# A helical minibinder against a VRR-NUC domain-containing protein

A phenylalanine sits at the start of a serine-containing loop in the target, a VRR-NUC domain-containing protein. Beside it lie hydrophobic strands, a glycine-rich turn and the end of a helix. A 92-residue minibinder faces this site mainly with its first two helices.

Target sequence: MREREIEQKLKKETEKQRGMCFKFLSSVSGVPDRILLLPGGLVIFVELKKEGEKPRKLQEVQMRKIRELGFRVRVVDSEQGIQELMREIEDWKS

Starting binder: SEYREIIKSLLRAFKEILERESNELVMEFIVLIFAQIYLYAKGFPEDINISELSDEDAEEFIEEFLELLKEEGFSEDFAEELVEILREKRRS

The predicted pose of the binder on its target:
């Protein structure tokens, strides 16, 4: 699955959850490139990757810093990863 | 409206984080996230950058941003600090 197809699927699935999925255009190097905003104030940062690709070292550093602030950060490289993320959102709502 | 409730919830969550630790990264996130929600509500393209806004559109955004920050209990000094971050990003 191409990264663009993953992005479009993630956006559609997030909207089914009554959320928003935005491209995150930060000037800070290594931060995740997508953000999910859900009703009730849930924020999830998402790094999109080609299937099987791992985050670069700078990205890992920034994701750790963001997690330490209390945000959720996920790496998504497949449709399966999208479905796992949607289950996480559903669990948070319950 | 539904997106305004999302904005209010986000501002409360960010306020809690900032009360624990003032952080330039979190302040940048507040500015960028609110800009993205505002641009979405106004019908701009998803990937437009705040630096691409006209001066008139940017000032309208700043006015609404300040109003919502005040409504959620942010100090005037802090709200102006966030506005300065926005102005810097427009200049870069």
């Amino acid at each position: 699955m191409r990264e663009r197809e993953i992005e479009q699927k993630l956006k559609k699935e997030t909207e089914k959850q009554r959320g928003m999925c935005f491209k995150f255009l930060s000037s800070v190097s290594g931060v995740p490139d997508r953000i999910l905003l859900l009703p009730g104030g849930l924020v999830i940062f998402v790094e999109l990757k080609k299937e099987g690709e791992k985050p670069r070292k700078l990205q890992e550093v920034q994701m750790r810093k963001i997690r330490e602030l209390g945000f959720r950060v996920r790496v998504v490289d497949s449709e399966q990863g999208i479905q796992e993320l949607m289950r996480e959102i559903e669990d948070w709502k319950s | 409206s539904e997106y305004r409730e999302i904005i209010k919830s986000l501002l409360r969550a960010f306020k809690e984080i900032l009360e624990r630790e003032s952080n330039e990264l979190v302040m940048e996130f507040i500015v960028l996230i609110f800009a993205q929600i505002y641009l979405y509500a106004k019908g701009f393209p998803e990937d437009i950058n705040i630096s691409e806004l006209s001066d008139e559109d940017a000032e309208e955004f700043i006015e609404e941003f300040l109003e919502l920050l005040k409504e959620e209990g942010f100090s005037e000094d802090f709200a102006e600090e966030l506005v300065e971050i926005l102005r810097e990003k427009r200049r870069s």

All structures and effects on binding described here come from computation, not experiment. Each variant is made from, and compared with, the best design so far, called the parent. Substitutions are always in the binder.

## Helix 1 and the binder's tail

A13R is predicted to strengthen binding. Ala13 has no stable target contact, whereas arginine hydrogen-bonds to the backbone of target Gly41 and Gly70. Its length and hydrogen-bond donors probably suit these loops. This variant becomes the parent.

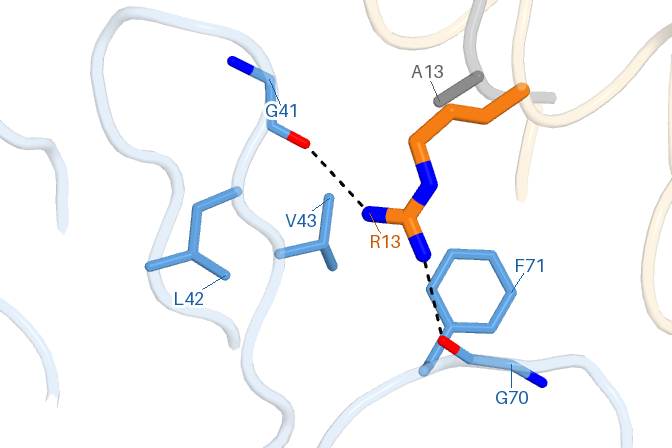
A13R near target Gly41, Val43 and Gly70, with the old side chain gray, the new one orange and target residues blue. The close-ups each come from a single predicted structure, whose polar contacts are dashed; only those that persist from model to model count as bonds in the text.

Together, R13E, F14I and V26I are predicted to be severely damaging. The parent has Arg13's backbone bonds, Phe14 against target Phe71 and Val26 against target Leu69. The variant yields no reliable bound arrangement, so neither its contacts nor a single culprit can be identified.

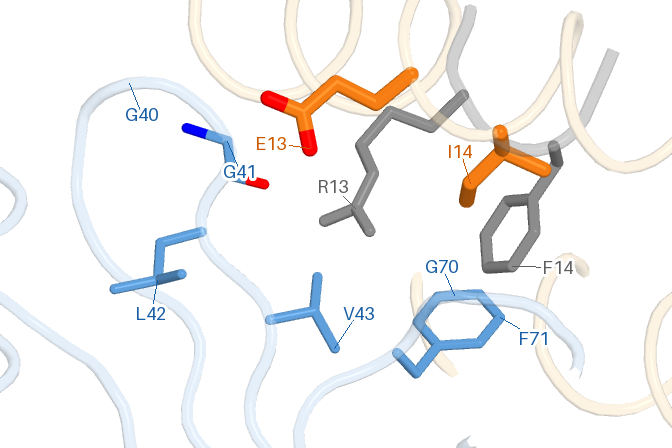
R13E and F14I near target Gly41, Val43, Gly70 and Phe71.

S92Q is predicted to leave binding essentially unchanged. Neither side chain at the binder's last position holds a target contact, and the parent stays.

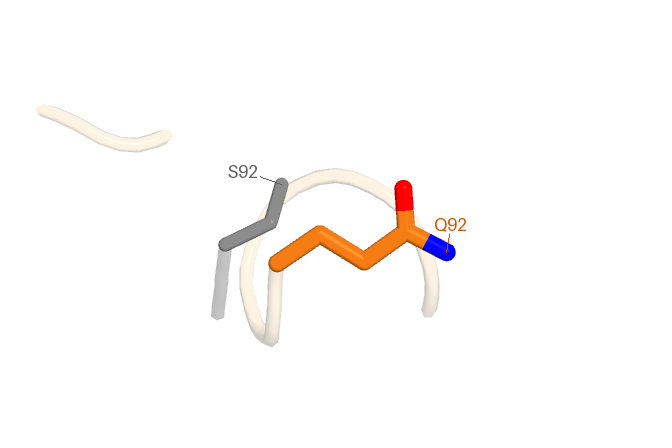
S92Q, with no target residue near enough to draw.

## Helix 2 and the target's serine loop

The combination of E28L, Q36M and Y40L is predicted to be tolerated, without gain. Glu28's hydrogen bonds to target Ser26 and Ser27 give way to glancing leucine contacts. Met36 and Leu40 still meet target Phe22, although Tyr40's contact with target Met20 goes. Glu28's bonds appear dispensable here, but the variant is not kept.

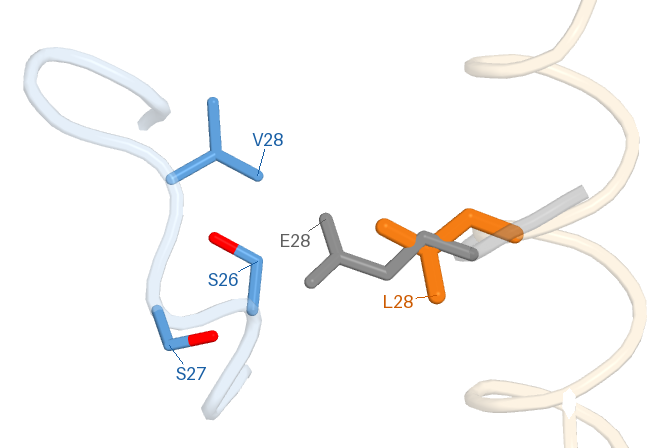
E28L beside target Ser26, Ser27 and Val28.

Pairing E28T with E46R is predicted to weaken binding. Thr28 loses hold of the serine loop, and Arg46 replaces a salt bridge to target Lys11 with a close approach of like charges. Since the previous variant tolerates losing Glu28, repulsion is the likelier cause, though it is not tested alone.

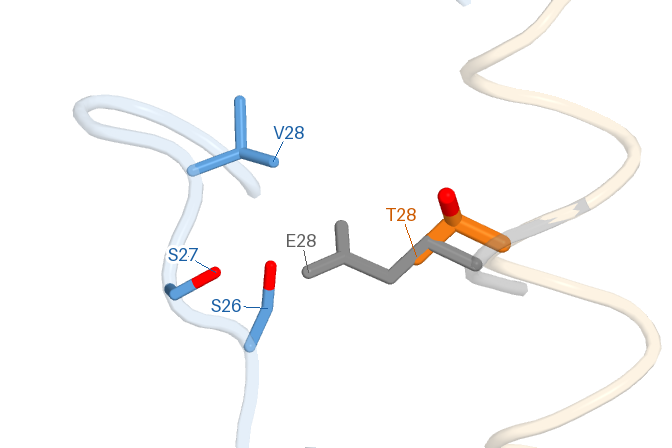
E28T with target Ser26, Ser27 and Val28.

L32I is predicted to be advantageous. Isoleucine keeps leucine's contacts with target Phe24 and Ser26 and adds target Leu25. Binder Gln36 gains hydrogen bonds to the backbone of target Lys23 and Leu25, while binder Glu28 loses its bond to target Ser26. Branching close to the backbone may fit this loop better. Ile32 is carried forward.

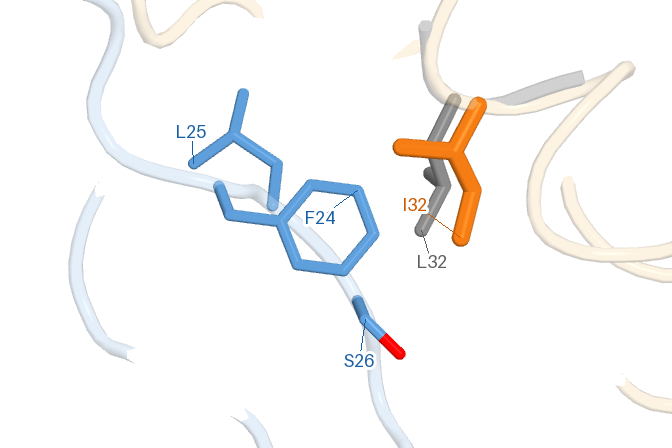
L32I against target Phe24, Leu25 and Ser26.

## The edges of the site

N23S is predicted to make little difference to binding. Asn23 rests against target Leu69, which the shorter serine only grazes. That contact seems to contribute little, and the parent is retained.

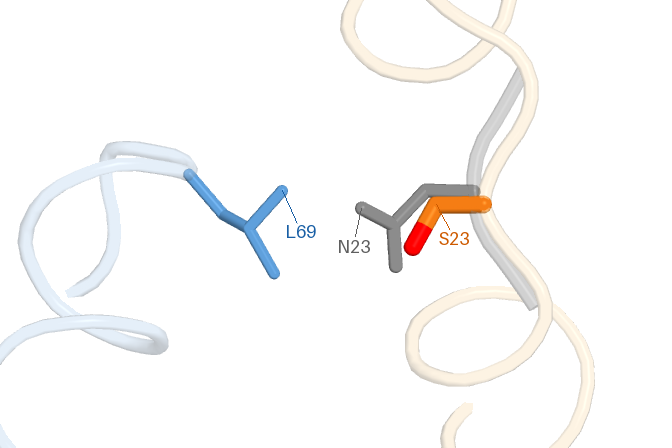
N23S beside target Leu69.

With D47L and K89G, binding is predicted to weaken sharply. Position 47 trades a faint contact with target Leu25 for packing against target Lys23, and position 89 loses its light touch on target Ser27. Binder Gln36 also loses its hold on target Leu25. That loss, or glycine destabilizing helix 4, may contribute, but the two substitutions cannot be separated.

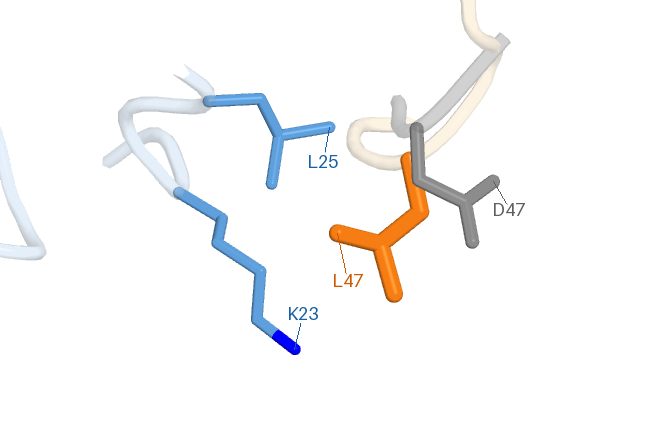
D47L near target Lys23 and Leu25.

## The hydrophobic face

F29Q is predicted to be highly damaging. Binder Phe29 nestles among target Phe24, Phe45 and Ile66, and with glutamine the complex can no longer be modelled with confidence. A polar amide is probably a poor replacement for a ring in such nonpolar surroundings.

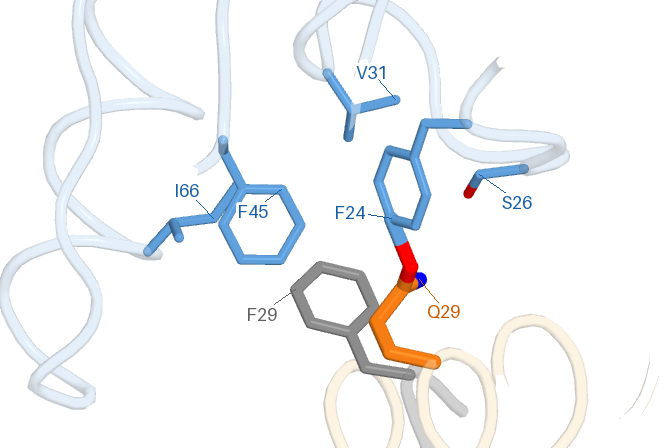
F29Q among target Phe24, Val31, Phe45 and Ile66.

I6L is predicted to strengthen binding. Both isomers lie against target Met20, but binder Ser9 now gains a hydrogen bond to the backbone of target Gly41. Leucine's shape or greater helix preference may help seat helix 1. This becomes the parent.

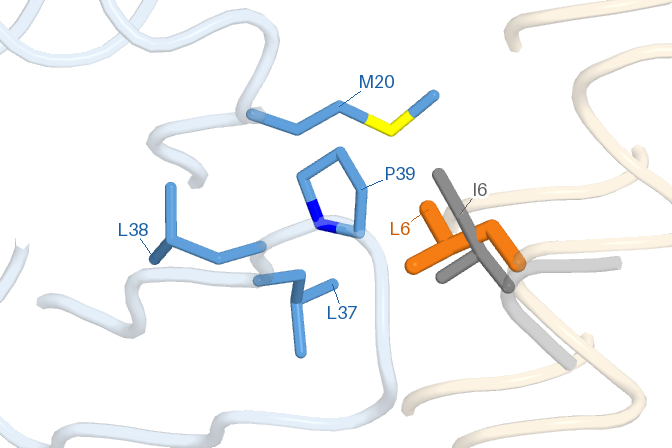
I6L near target Met20, Leu37, Leu38 and Pro39.

F29L is predicted to weaken binding greatly. Leucine still reaches target Phe24, Phe45 and Phe71 but loses Ile66, and the binder shifts. Binder Leu25 moves against target Phe24, Val31 and Ile66, while binder Leu6 and Ser9 lose their contacts. Taken with F29Q, this suggests that the position needs the ring's size and shape as well as hydrophobicity.

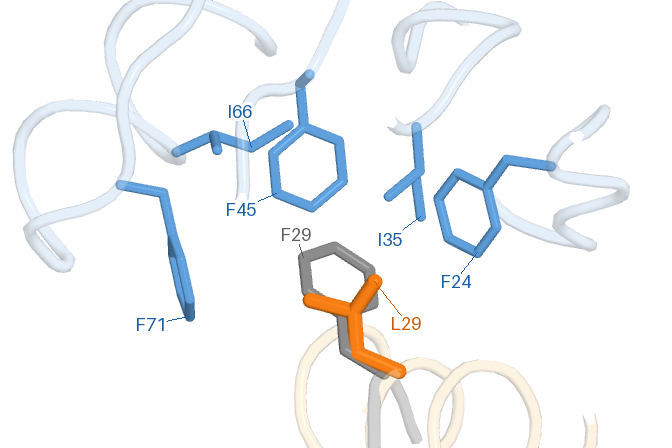
F29L among target Phe24, Ile35, Phe45, Ile66 and Phe71.

## The glycine turn and its surroundings

R13S with N23L is predicted to be very damaging. Arg13's hydrogen bond to the backbone of target Gly70 is exchanged for a serine bond to target Gly41. Leu23 keeps the contact with target Leu69, which binder Ile17 now also reaches. These modest changes do not explain so large a loss.

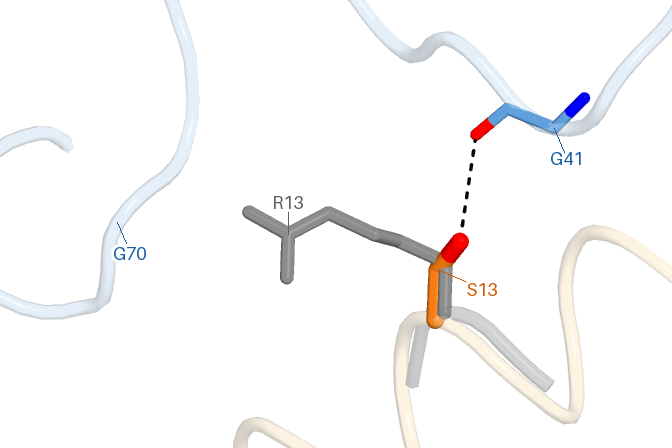
R13S with target Gly41 and Gly70.

Combining S9G and Q36A is predicted to weaken binding substantially. Gly9 gives up serine's contact with target Gly40 and its bond to target Gly41. Ala36 still touches target Phe22 but cannot make glutamine's bonds to the backbone of target Lys23 and Leu25. Polar contacts vanish from both helices, so this variant alone cannot apportion the cost.

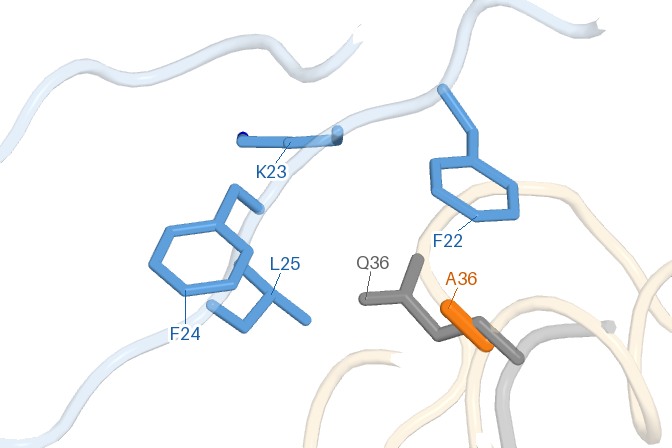
Q36A beside target Phe22, Lys23, Phe24 and Leu25.

R13N and E21Y together are predicted to strengthen binding. Asn13 bonds to the backbone of target Gly41 instead of Gly70. Tyr21 lies against target Leu69, where Glu21 has no lasting contact, and binder Asn23 leaves that leucine. Covering it with a ring is a plausible benefit, especially as the serine variant makes the same bond exchange without success. Neither substitution is isolated, and both are kept.

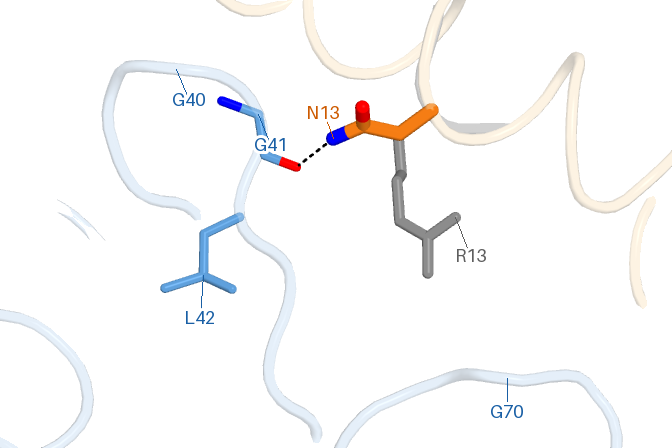
R13N near target Gly40, Gly41, Leu42 and Gly70.

## Packing along both helices

The set L10V, I32V and N49R is predicted to be advantageous. Val10 keeps target Gly41 and Val43 but loses target Leu37. Val32, branched like isoleucine, retains target Phe24, Leu25 and Ser26, and position 49 remains without a stable contact. Binder Leu25 and Glu28 gain contacts with target Val28, and Glu28 again bonds to target Ser26. Smaller side chains may let the helices settle closer, though credit cannot be assigned. All three enter the parent.

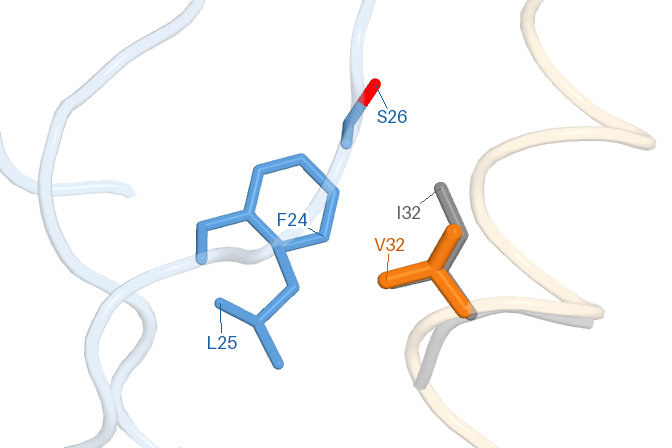
I32V against target Phe24, Leu25 and Ser26.

For L25M, F29Q and V32I together, binding is predicted to weaken drastically. In the parent, binder Leu25 meets target Val28, Phe29 fills the hydrophobic cluster and Val32 lines the serine loop. No dependable placement emerges for the variant. F29Q does the same alone on an earlier parent, making it the likely cause.

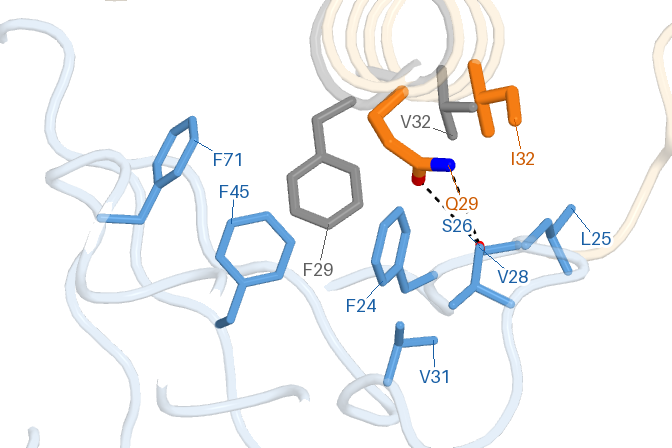
F29Q and V32I near target Phe24, Leu25, Ser26, Val31 and Phe45.

S9G is predicted to be tolerated, with no clear gain. Glycine merely brushes target Gly40 and Gly41 and loses serine's hydrogen bond, so that bond appears optional. This points to Q36A as the main liability in the earlier pair, although the parents differ. Ser9 stays.

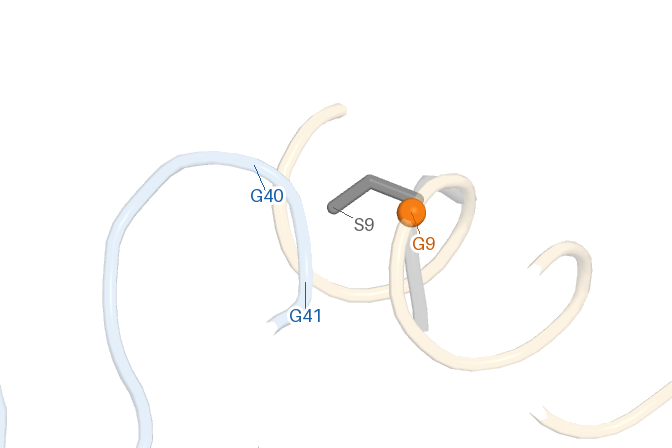
S9G beside target Gly40 and Gly41.

## The whole interface

The best design carries I6L, L10V, A13N, E21Y, L32V and N49R. It is predicted to bind far more strongly than the start, with a confidently modelled interface.

Final binder: SEYRELIKSVLRNFKEILERYSNELVMEFIVVIFAQIYLYAKGFPEDIRISELSDEDAEEFIEEFLELLKEEGFSEDFAEELVEILREKRRS

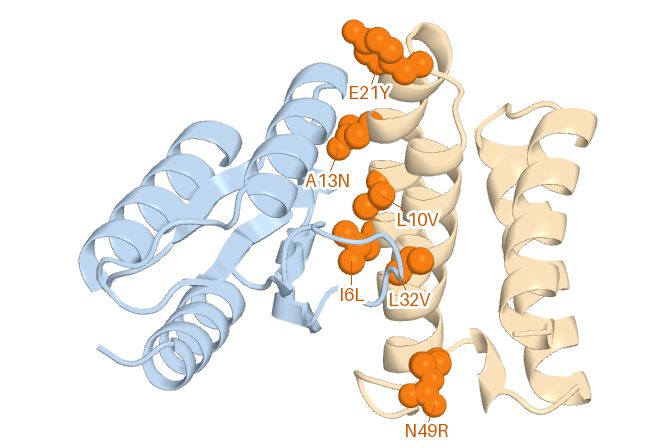
The final complex, with the target pale blue, the binder pale orange and side chains that differ from the start as orange spheres.

Above all, the predictions favor phenylalanine at binder position 29, among target Phe24, Val31, Phe45 and Ile66. They also favor valine or isoleucine at 32 against the serine loop, and leucine at 6 against target Met20. Binder Val10, Phe14, Ile17, Val26, Ile33, Ile37 and Tyr40 extend the hydrophobic surface, though none is tested alone.

Around that surface, the favored designs donate hydrogen bonds to the target's backbone: arginine at binder position 13, or asparagine there alongside a Tyr21 that covers target Leu69, and glutamine at 36. Methionine at 36 is tolerated in one early combination. Binder Glu46 complements target Lys11, while positions 9, 28 and 92 appear more forgiving.

The predictions argue against a smaller or polar residue at 29 and, less directly, against alanine at 36 or a positive charge at 46. The pairs D47L with K89G and R13S with N23L, and the trio R13E, F14I and V26I, are also disfavored, with the responsible substitutions unresolved.